How a small helical binder meets a MazG-type enzyme

Which part of the target does the binder cover? The target is the NTP pyrophosphohydrolase MazG putative catalytic core domain-containing protein, and the sequence used may be one domain of it. The binder lies mainly along one helix near the end of that chain, and also reaches a short loop and an arginine from an earlier part.

Target sequence: MTEVDACHEHRAKRQTWCWKWVEEVLTGRVFNRRIQAFRTLEECMELVQTQGLTLEDVIRQAHWTYGRPVGEVKEEVGGLLLSLYTLCENLGISADGCEADEINRVKSLSHDKVRAKEAAKQAAGLL

What does that surface offer? From Asp112 to Ala124 the helix mixes small alanines (Ala116, Ala119, Ala120, Ala123, Ala124) with charged residues such as Asp112, Lys113, Arg115, Lys117 and Lys121. Leu26, Thr27 and Arg29 lie to one side, and Leu126 lies just past the helix. So there are shallow greasy patches with charge around them.

What is the binder? It is a 65-residue minibinder built from three helices, and this is where it begins.

Starting design: GPEKRTEKERQELFERAFNALEELIDSNGDATEEEFEAFIKEHFKDLSPEERIEFVRMLDREFRR

This is the structural model for those sequences.
Amino acid sequence: MTEVDACHEHRAKRQTWCWKWVEEVLTGRVFNRRIQAFRTLEECMELVQTQGLTLEDVIRQAHWTYGRPVGEVKEEVGGLLLSLYTLCENLGISADGCEADEINRVKSLSHDKVRAKEAAKQAAGLL
Amino acid sequence: GPEKRTEKERQELFERAFNALEELIDSNGDATEEEFEAFIKEHFKDLSPEERIEFVRMLDREFRR
């Protein structure tokens, strides 16, 4: 097994773990791709805030992006990962390390608090 | 009143709703997703869209851990 193959297997296991955690805590919502897209969008916006992008920057980018044809999901996922890895490299942080820390953090979360926040976000139109 | 409360009235409403939510968590142990949805629907029914977002911001601060 090559080192690249071993890395793919390790990431696949983490991806499956994340899916199972969401299913356990938020019963059935893991299958709702719109909700998962909103969660991805929120995290992306929070990340770029740390890099100094303003709300006006985000709005301008949204107009540009939504003025183009809808792309292919596999290509957009790949592009998102490439951009994230490049940013992490510039920052001197490990994307895998950040992911591991987040997984460890969510393991200690109160399921009731996660469920309460999720329900409130949905009722507020944020999911 | 209409959709516009004073900030003090809004804060008191939010504190009461938050305390009730904490009681739901404590008294039911592992409350079901349906119980949380019913609670939120009941307490959000009179909130404006802006007030709903503000309540979520409060939950995000209080439940950040």
């Amino acid at each position: 097994m090559t080192e690249v193959d071993a890395c793919h297997e390790h990431r696949a296991k983490r991806q499956t773990w994340c899916w199972k955690w969401v299913e356990e805590v938020l019963t059935g919502r893991v299958f709702n791709r719109r909700i998962q897209a909103f969660r991805t969008l929120e995290e992306c916006m929070e990340l770029v805030q740390t890099q100094g992008l303003t709300l006006e920057d985000v709005i301008r980018q949204a107009h540009w992006t939504y003025g183009r044809p809808v792309g292919e999901v596999k290509e957009e996922v790949g592009g998102l990962l490439l951009s994230l890895y490049t940013l992490c490299e510039n920052l001197g942080i490990s994307a895998d390390g950040c992911e591991a820390d987040e997984i460890n953090r969510v393991k200690s979360l109160s399921h009731d608090k996660v469920r309460a926040k999720e329900a409130a976000k949905q009722a507020a139109g944020l999911l | 009143g209409p959709e516009k409360r004073t900030e003090k009235e809004r804060q008191e409403l939010f504190e009461r709703a938050f305390n009730a939510l904490e009681e739901l968590i404590d008294s039911n142990g592992d409350a079901t997703e349906e119980e949380f949805e019913a609670f939120i629907k009941e307490h959000f029914k009179d909130l404006s869209p802006e007030e709903r977002i503000e309540f979520v911001r409060m939950l995000d601060r209080e439940f950040r851990r």

How far can the answers be trusted? Every structure and outcome here comes from a prediction model, not from an experiment, and real binding may differ.

Can you tell me whether F36Y/I40E improves or worsens binding to the target? Both residues are on the binder's second helix. Phe36 packs on the target's Asp112, Arg115 and Ala116, and Ile40 on Ala119 and Ala120.

The mutant is predicted to worsen it, so the starting design remains the best design so far. Tyr36 now rests on Ala116 and Ala119, and Glu40 on Ala123, while the binder's Leu59 and Phe63 lose their packing on Lys117. A likely factor is the charge Glu40 brings to an alanine patch, though the two changes were not separated.

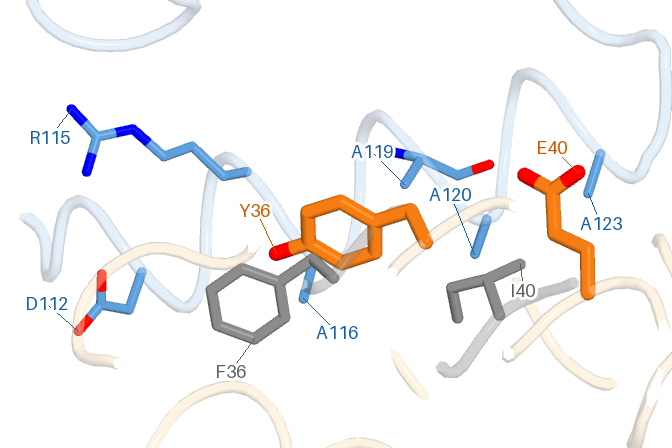
Close-up of F36Y/I40E, with the old side chains in gray, the new ones in orange and target residues including Asp112, Arg115, Ala116 and Ala119 in blue. Only one of the repeated predictions is pictured each time, with dashes for its possible hydrogen bonds; the text goes by what most predictions agree on, which may be fewer bonds.

I'm worried L21I might wreck binding. Should I be? Leu21, on the first helix, packs on the target's Ala116.

No, the model expects binding to stay about the same, and the best design so far keeps its leucine. Ile21 makes only slight contact with Ala116. Elsewhere the backbone of the binder's Asp30 gains a hydrogen bond to Asp112, Glu37 packs on Ala119, and Ile53 packs on Leu126. These gains may offset the weaker touch, since the two side chains are equally greasy and similar in size.

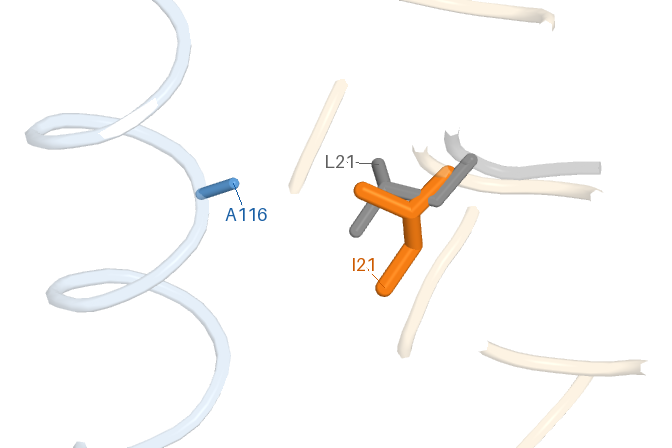
Close-up of L21I beside the target's Ala116.

Does L21Y undermine what the best design so far already does well against the target? The same leucine, and the same contact with Ala116, are at stake.

Yes, badly: binding is predicted to be far worse, and Leu21 stays. The model finds no reliable placement for Tyr21, so there are no new contacts to read. Isoleucine was tolerated here, which suggests that tyrosine's extra size or its polar hydroxyl is the difficulty.

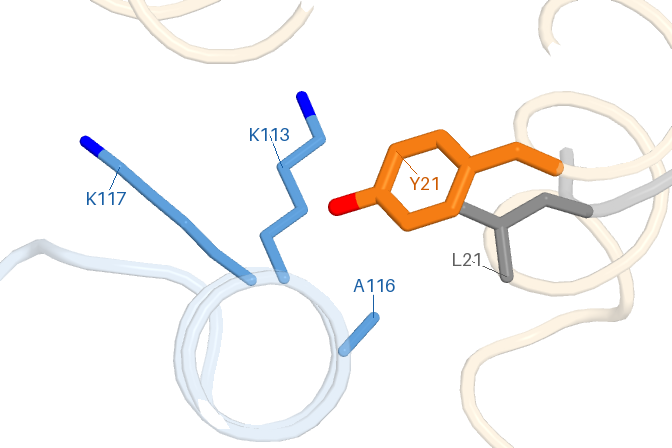
Close-up of L21Y with the target's Lys113, Ala116 and Lys117.

Does F44A/R52I weaken or strengthen binding to the target? Phe44, on the second helix, packs on Ala120 and Ala123. Arg52, on the third, packs on Ala124, and its side chain hydrogen-bonds to the backbone of Ala123.

It weakens it, by the model's estimate, and neither change is kept. Neither new side chain is placed with confidence. Alanine offers much less greasy surface than phenylalanine, and isoleucine cannot make arginine's hydrogen bond; either loss could contribute.

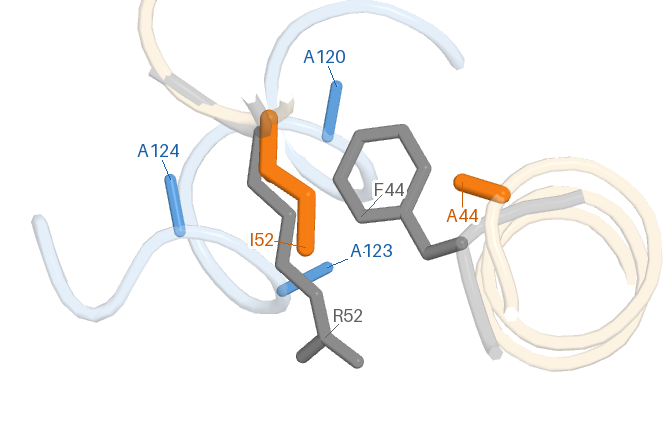
Close-up of F44A/R52I with the target's Ala120, Ala123 and Ala124.

Can you tell me whether L59Y/D60E improves or worsens binding to the target? Both sit on the third helix and both meet Lys117: Leu59 by packing, Asp60 through a salt bridge.

It is predicted to worsen it, and the best design so far is unchanged. The new side chains have no dependable position. Glutamate keeps the negative charge, so loss of charge is not the explanation; the added size of both residues may be, but the contacts cannot confirm it.

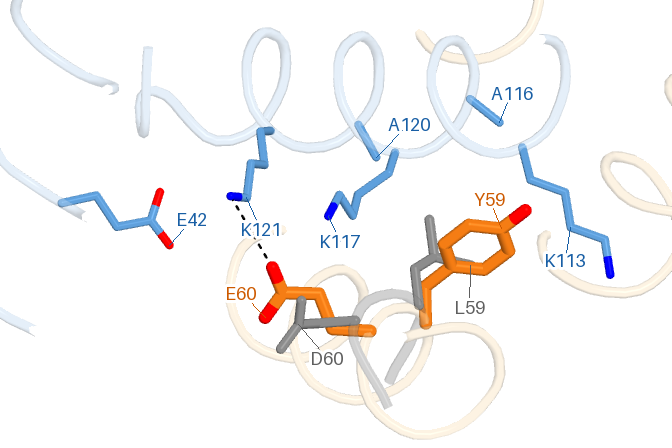
Close-up of L59Y/D60E with target residues including Lys113, Ala116, Lys117 and Lys121.

I'm worried D30F/V56D might wreck binding. Should I be? Asp30, in a loop, only grazes the target's Asp112. Val56, on the third helix, packs on Ala120, Lys121 and Leu126.

Yes, binding is predicted to become far worse, and the mutant is dropped. Neither replacement has a trustworthy pose. Asp56 would put a charge where a greasy side chain met Ala120 and Leu126, a plausible cause, but the part played by Phe30 is unknown.

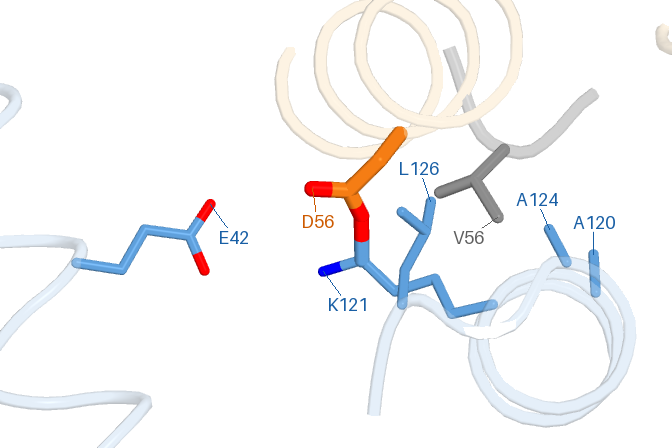
Close-up of V56D with target residues including Ala120, Lys121, Ala124 and Leu126.

Does F44V undermine what the best design so far already does well against the target? This change is made alone, at the phenylalanine that packs on Ala120 and Ala123.

No, it is predicted to keep pace, though it does not replace the best design so far. Val44 makes only light contact with Ala123. Position 44 seems to tolerate a smaller side chain as long as it stays greasy.

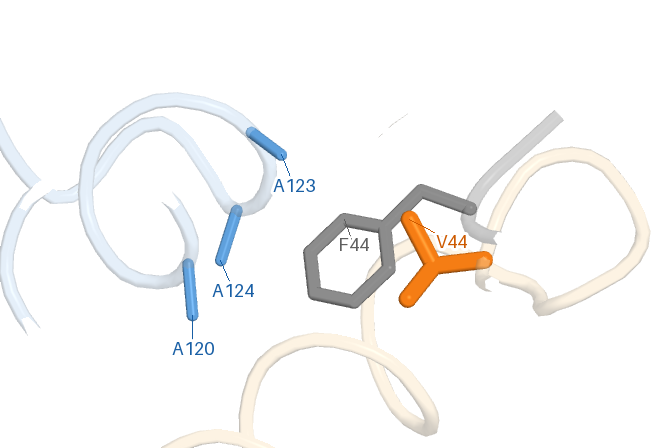
Close-up of F44V with the target's Ala120, Ala123 and Ala124.

Does I25L/V56I weaken or strengthen binding to the target? Ile25, on the first helix, packs on Asp112, and Val56 on Ala120, Lys121 and Leu126.

The prediction is that it weakens it, so both original residues stay. All the side chains involved are greasy, so the result cannot be put down to polarity. The new ones are not confidently placed, and the contacts do not explain the loss.

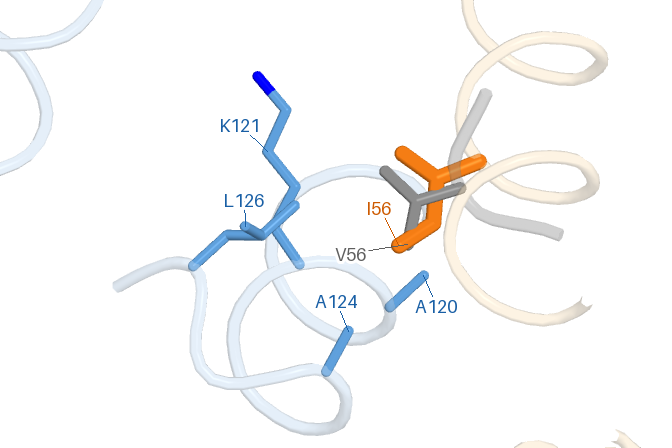
Close-up of V56I with the target's Ala120, Lys121, Ala124 and Leu126.

Can you tell me whether F63V/R64E improves or worsens binding to the target? Both residues lie in the tail after the third helix. Phe63 packs on Lys113 and Lys117, while Arg64 has no steady contact with the target.

The model expects it to worsen binding, and the tail is left alone. Neither new residue has a clear position. Valine is smaller than phenylalanine and has no ring, so it probably covers the lysine side chains less well, though R64E may also matter.

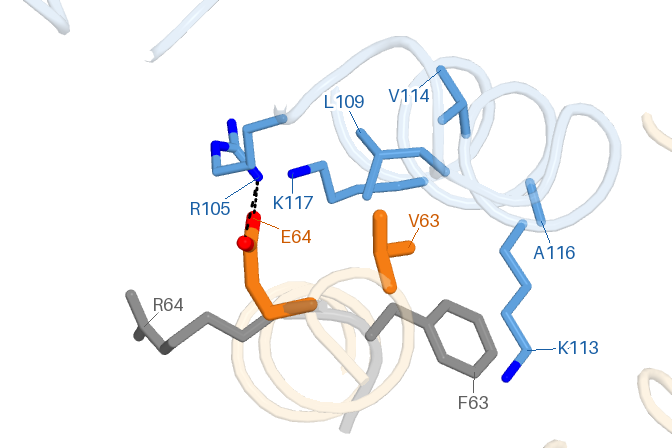
Close-up of F63V/R64E with target residues including Arg105, Lys113, Ala116 and Lys117.

I'm worried I40F might wreck binding. Should I be? Ile40 packs on Ala119 and Ala120, and this is the only change.

No, it is predicted to enhance it, and Phe40 is carried forward in the new best design so far. The ring packs on Ala116 as well as Ala119 and Ala120, and the binder's Ile53 gains packing on Leu126. A broad, greasy side chain probably covers this row of alanines more fully.

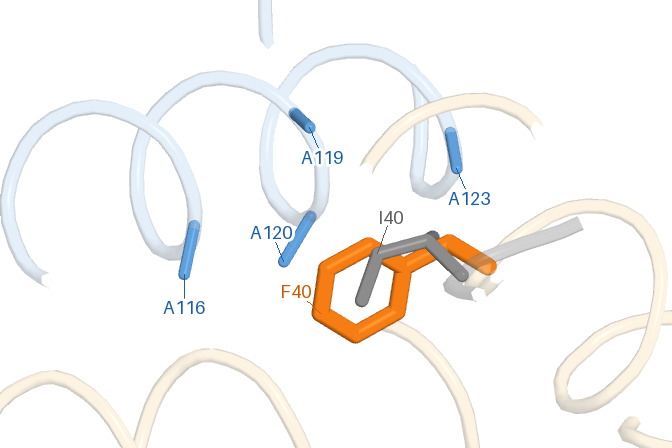
Close-up of I40F with the target's Ala116, Ala119, Ala120 and Ala123.

Does I53V/L59F undermine what the best design so far already does well against the target? Ile53 packs on Leu126. Leu59 now makes only light contact with Ala116, Lys117 and Ala120.

Yes, the prediction is that it does, and both changes are left out. Val53 still packs on Leu126, and Phe59 packs on Ala116 and Lys117. But Leu21 loses Ala116, Ile25 loses Asp112 and Phe44 loses Ala120. The larger ring may gain its own contacts at the expense of its neighbors'.

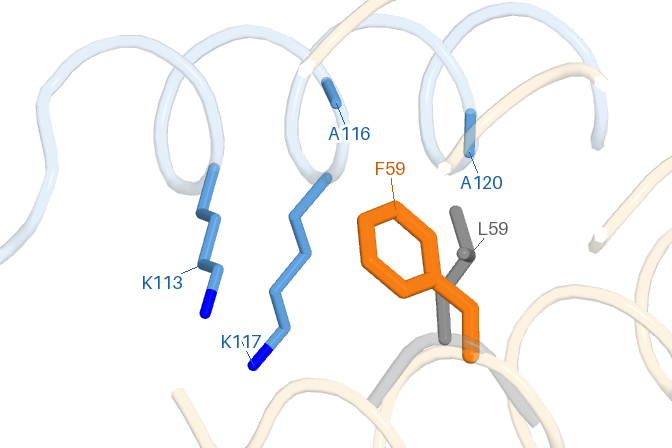
Close-up of L59F with the target's Lys113, Ala116, Lys117 and Ala120.

Does E37M/R65W weaken or strengthen binding to the target? Glu37 forms a salt bridge with the target's Arg29. Arg65, at the end of the chain, sits near Arg39 and Arg105, which carry the same charge.

It is modelled as weakening it, so the mutant is not kept. Met37 packs on Ala119 and Gln122, Trp65 packs on Leu109 and Lys113, and the binder's Glu33 takes up a salt bridge with Arg29. Against that, Arg52 loses its hydrogen bond to the backbone of Ala123, and Phe44 trades Ala120 for Ala124. That lost bond may count, but the contacts do not settle the matter.

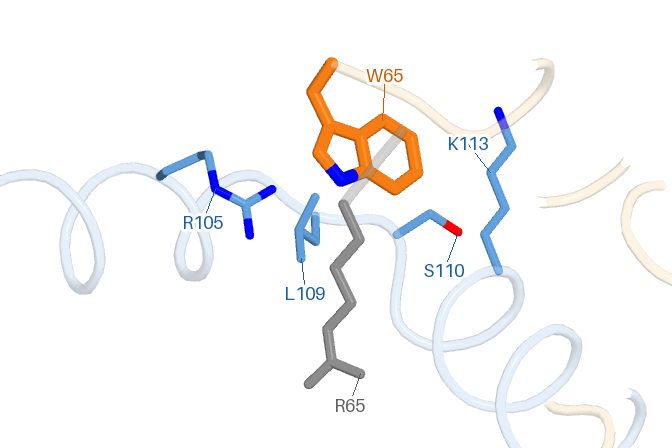
Close-up of R65W, the old binder laid onto the new pose, with the target's Arg105, Leu109, Ser110 and Lys113.

Can you tell me whether E33Y/E37V improves or worsens binding to the target? Glu33 packs on Leu26 and Arg115, and its side chain hydrogen-bonds to the backbone of Thr27. Glu37 holds the salt bridge with Arg29.

It is predicted to improve it, and both changes enter the best design so far. Tyr33 packs on Leu26, Arg29, Arg115, Glu118, Ala119 and Gln122, and hydrogen-bonds to Arg29, Gln122 and the backbone of Glu118. Val37 packs on Ala119. Arg52 again loses its hydrogen bond, so that loss need not be decisive. Tyrosine's mix of ring and hydroxyl probably suits this mixed surface, though the pair was tried together.

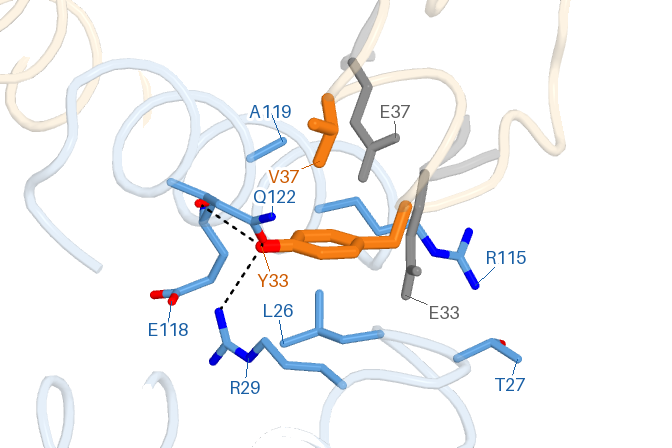
Close-up of E33Y/E37V with target residues including Leu26, Arg29, Glu118, Ala119 and Gln122.

I'm worried F40W/F63W might wreck binding. Should I be? Phe40 packs on Ala116, Ala119 and Ala120, and Phe63 on Lys113, Ala116 and Lys117.

Yes, binding is predicted to worsen, and both phenylalanines stay. Trp40 hydrogen-bonds to the backbone of Ala116 and still packs on Ala119 and Ala120, while Trp63 loses Lys117. Tryptophan's extra bulk may fit less well, but which change costs more is unclear.

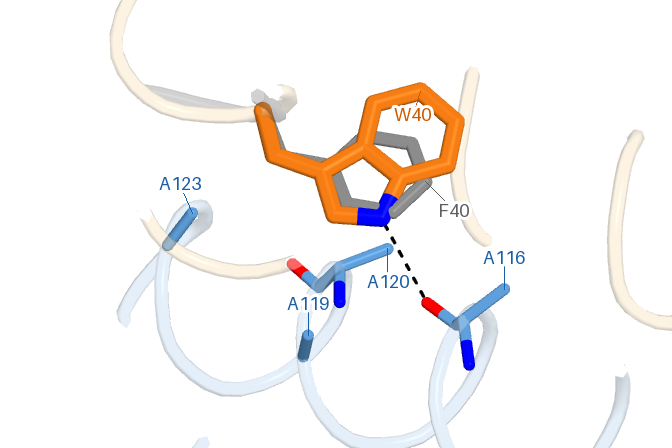
Close-up of F40W with the target's Ala116, Ala119, Ala120 and Ala123.

Does Y33E/H43R undermine what the best design so far already does well against the target? Tyr33 has the broad set of contacts just described; His43 has no steady contact with the target.

Yes, according to the model, and Tyr33 stays. Glu33 keeps only a salt bridge with Arg29, Phe44 loses Ala120, and Asp30 again sits close to the like-charged Asp112. Arg43 touches nothing steadily. The likely reason is that one charge pairing does not replace tyrosine's packing and hydrogen bonds.

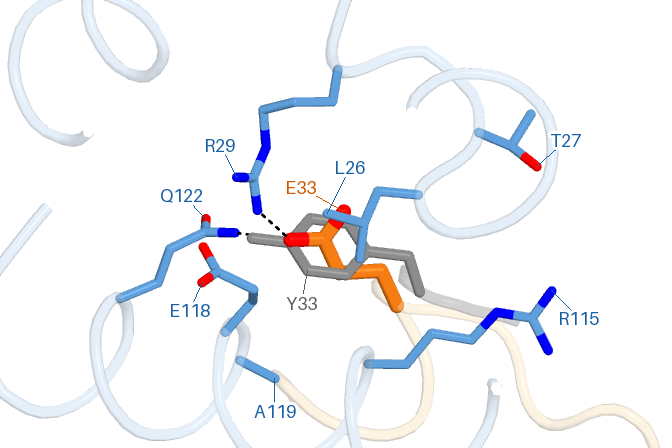
Close-up of Y33E with target residues including Leu26, Arg29, Arg115, Glu118 and Gln122.

Does I25M/H43R weaken or strengthen binding to the target? Ile25 packs on Asp112, and His43 is the same residue without steady contact.

It strengthens it, on the model's reckoning, and both changes join the best design so far. Met25 packs on Lys113 as well as Asp112, while Tyr33 gives up Arg115. Arg43 still makes no steady contact. Methionine's longer, flexible chain may explain the extra reach, but the share owed to each change is not known.

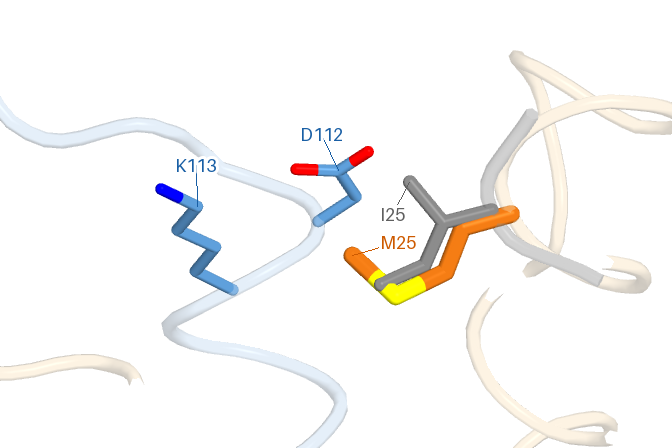
Close-up of I25M with the target's Asp112 and Lys113.

Can you tell me whether D30G/Y33E improves or worsens binding to the target? Asp30 now has no steady contact, while Tyr33 packs on Leu26, Arg29, Glu118, Ala119 and Gln122 and keeps its hydrogen bonds.

It worsens it, and by a large margin in the prediction, so neither change is kept. Glu33 is again left with the Arg29 salt bridge, Leu59 loses Lys117 and Phe63 loses Ala116. Losing tyrosine's contacts probably matters here too; glycine may add to the harm by loosening the loop.

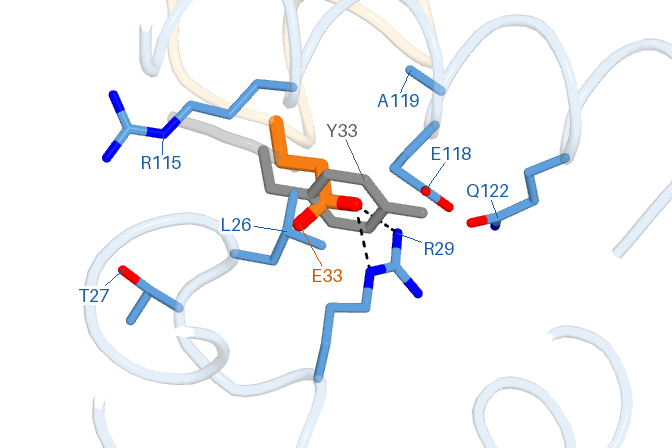
Close-up of Y33E, tried with D30G, showing target residues including Leu26, Arg29, Glu118 and Gln122.

I'm worried A31V/R65L might wreck binding. Should I be? Ala31, in the loop before the second helix, just brushes Arg115. Arg65 forms a salt bridge with Glu102 but lies near the like-charged Arg105.

No, it seems to leave predicted binding alone, and the best design so far is not replaced. Val31 lightly touches Asp112 and Arg115, and Leu65 packs on Lys113, Val114 and Lys117. Meanwhile Leu21 loses Ala116, Leu59 loses Lys117, and the backbone of Phe63 loses a hydrogen bond to Lys117. Gains and losses appear to balance.

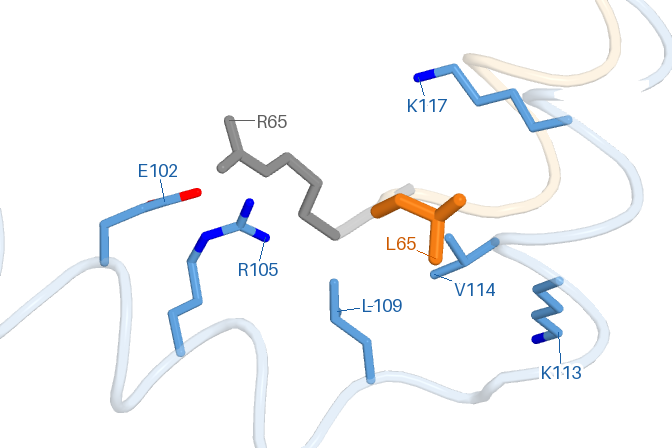
Close-up of R65L with target residues including Glu102, Arg105, Lys113 and Lys117.

Does F36P/F63Q undermine what the best design so far already does well against the target? Phe36 packs on Arg115 and Ala116. Phe63 packs on Lys113, Ala116 and Lys117, and its backbone hydrogen-bonds to Lys117.

Yes, severely: predicted binding is far worse, and both phenylalanines remain. Neither replacement can be placed reliably. Proline tends to break a helix, and position 36 lies within one, so that is a probable cause; glutamine also gives up the ring at 63.

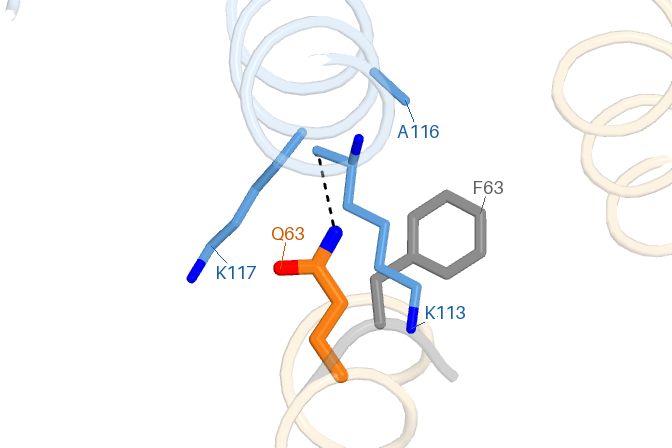
Close-up of F63Q with the target's Lys113, Ala116 and Lys117.

Which design is the overall best? It is the one carrying I25M, E33Y, E37V, I40F and H43R, predicted to bind far better than the starting design.

Final design: GPEKRTEKERQELFERAFNALEELMDSNGDATYEEFVAFFKERFKDLSPEERIEFVRMLDREFRR

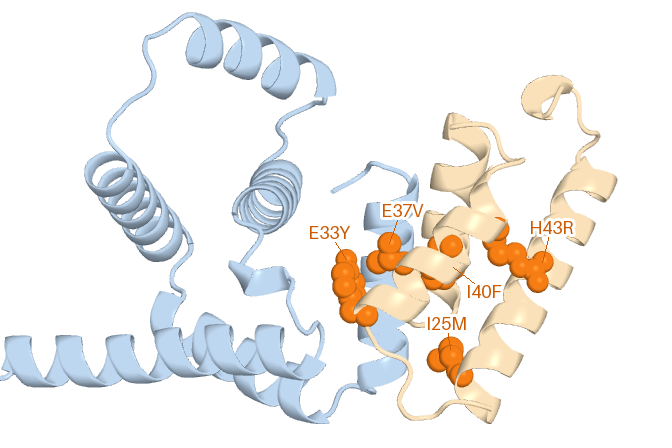
The whole final complex, with the target in pale blue, the binder in pale orange and the side chains that differ from the start as orange spheres.

So what does this target want from a binder? The predictions favor a greasy face along the alanine side of the helix. Position 40 is the clearest case: phenylalanine does better than isoleucine there, while glutamate and tryptophan appear only in weaker pairs. Leucine or isoleucine suits position 21, but tyrosine does not. Position 44 accepts phenylalanine or valine, and position 56 is best left as valine.

Where is polarity useful? At position 33, beside Arg29, Glu118 and Gln122, a tyrosine that both packs and hydrogen-bonds is favored, and both returns to glutamate fared worse, each alongside another change. Valine at 37 and methionine at 25 belong to improved designs, but neither was tested alone. Near Lys117, Asp60 supplies a matching charge, and Phe63 covers the lysines; every replacement tried at either position came in a weaker pair.

What should be avoided? The predictions advise against charge facing the alanines, proline within the second helix, and extra bulk where the fit already works. A new contact is not enough by itself, since several mutants gained one and still lost ground.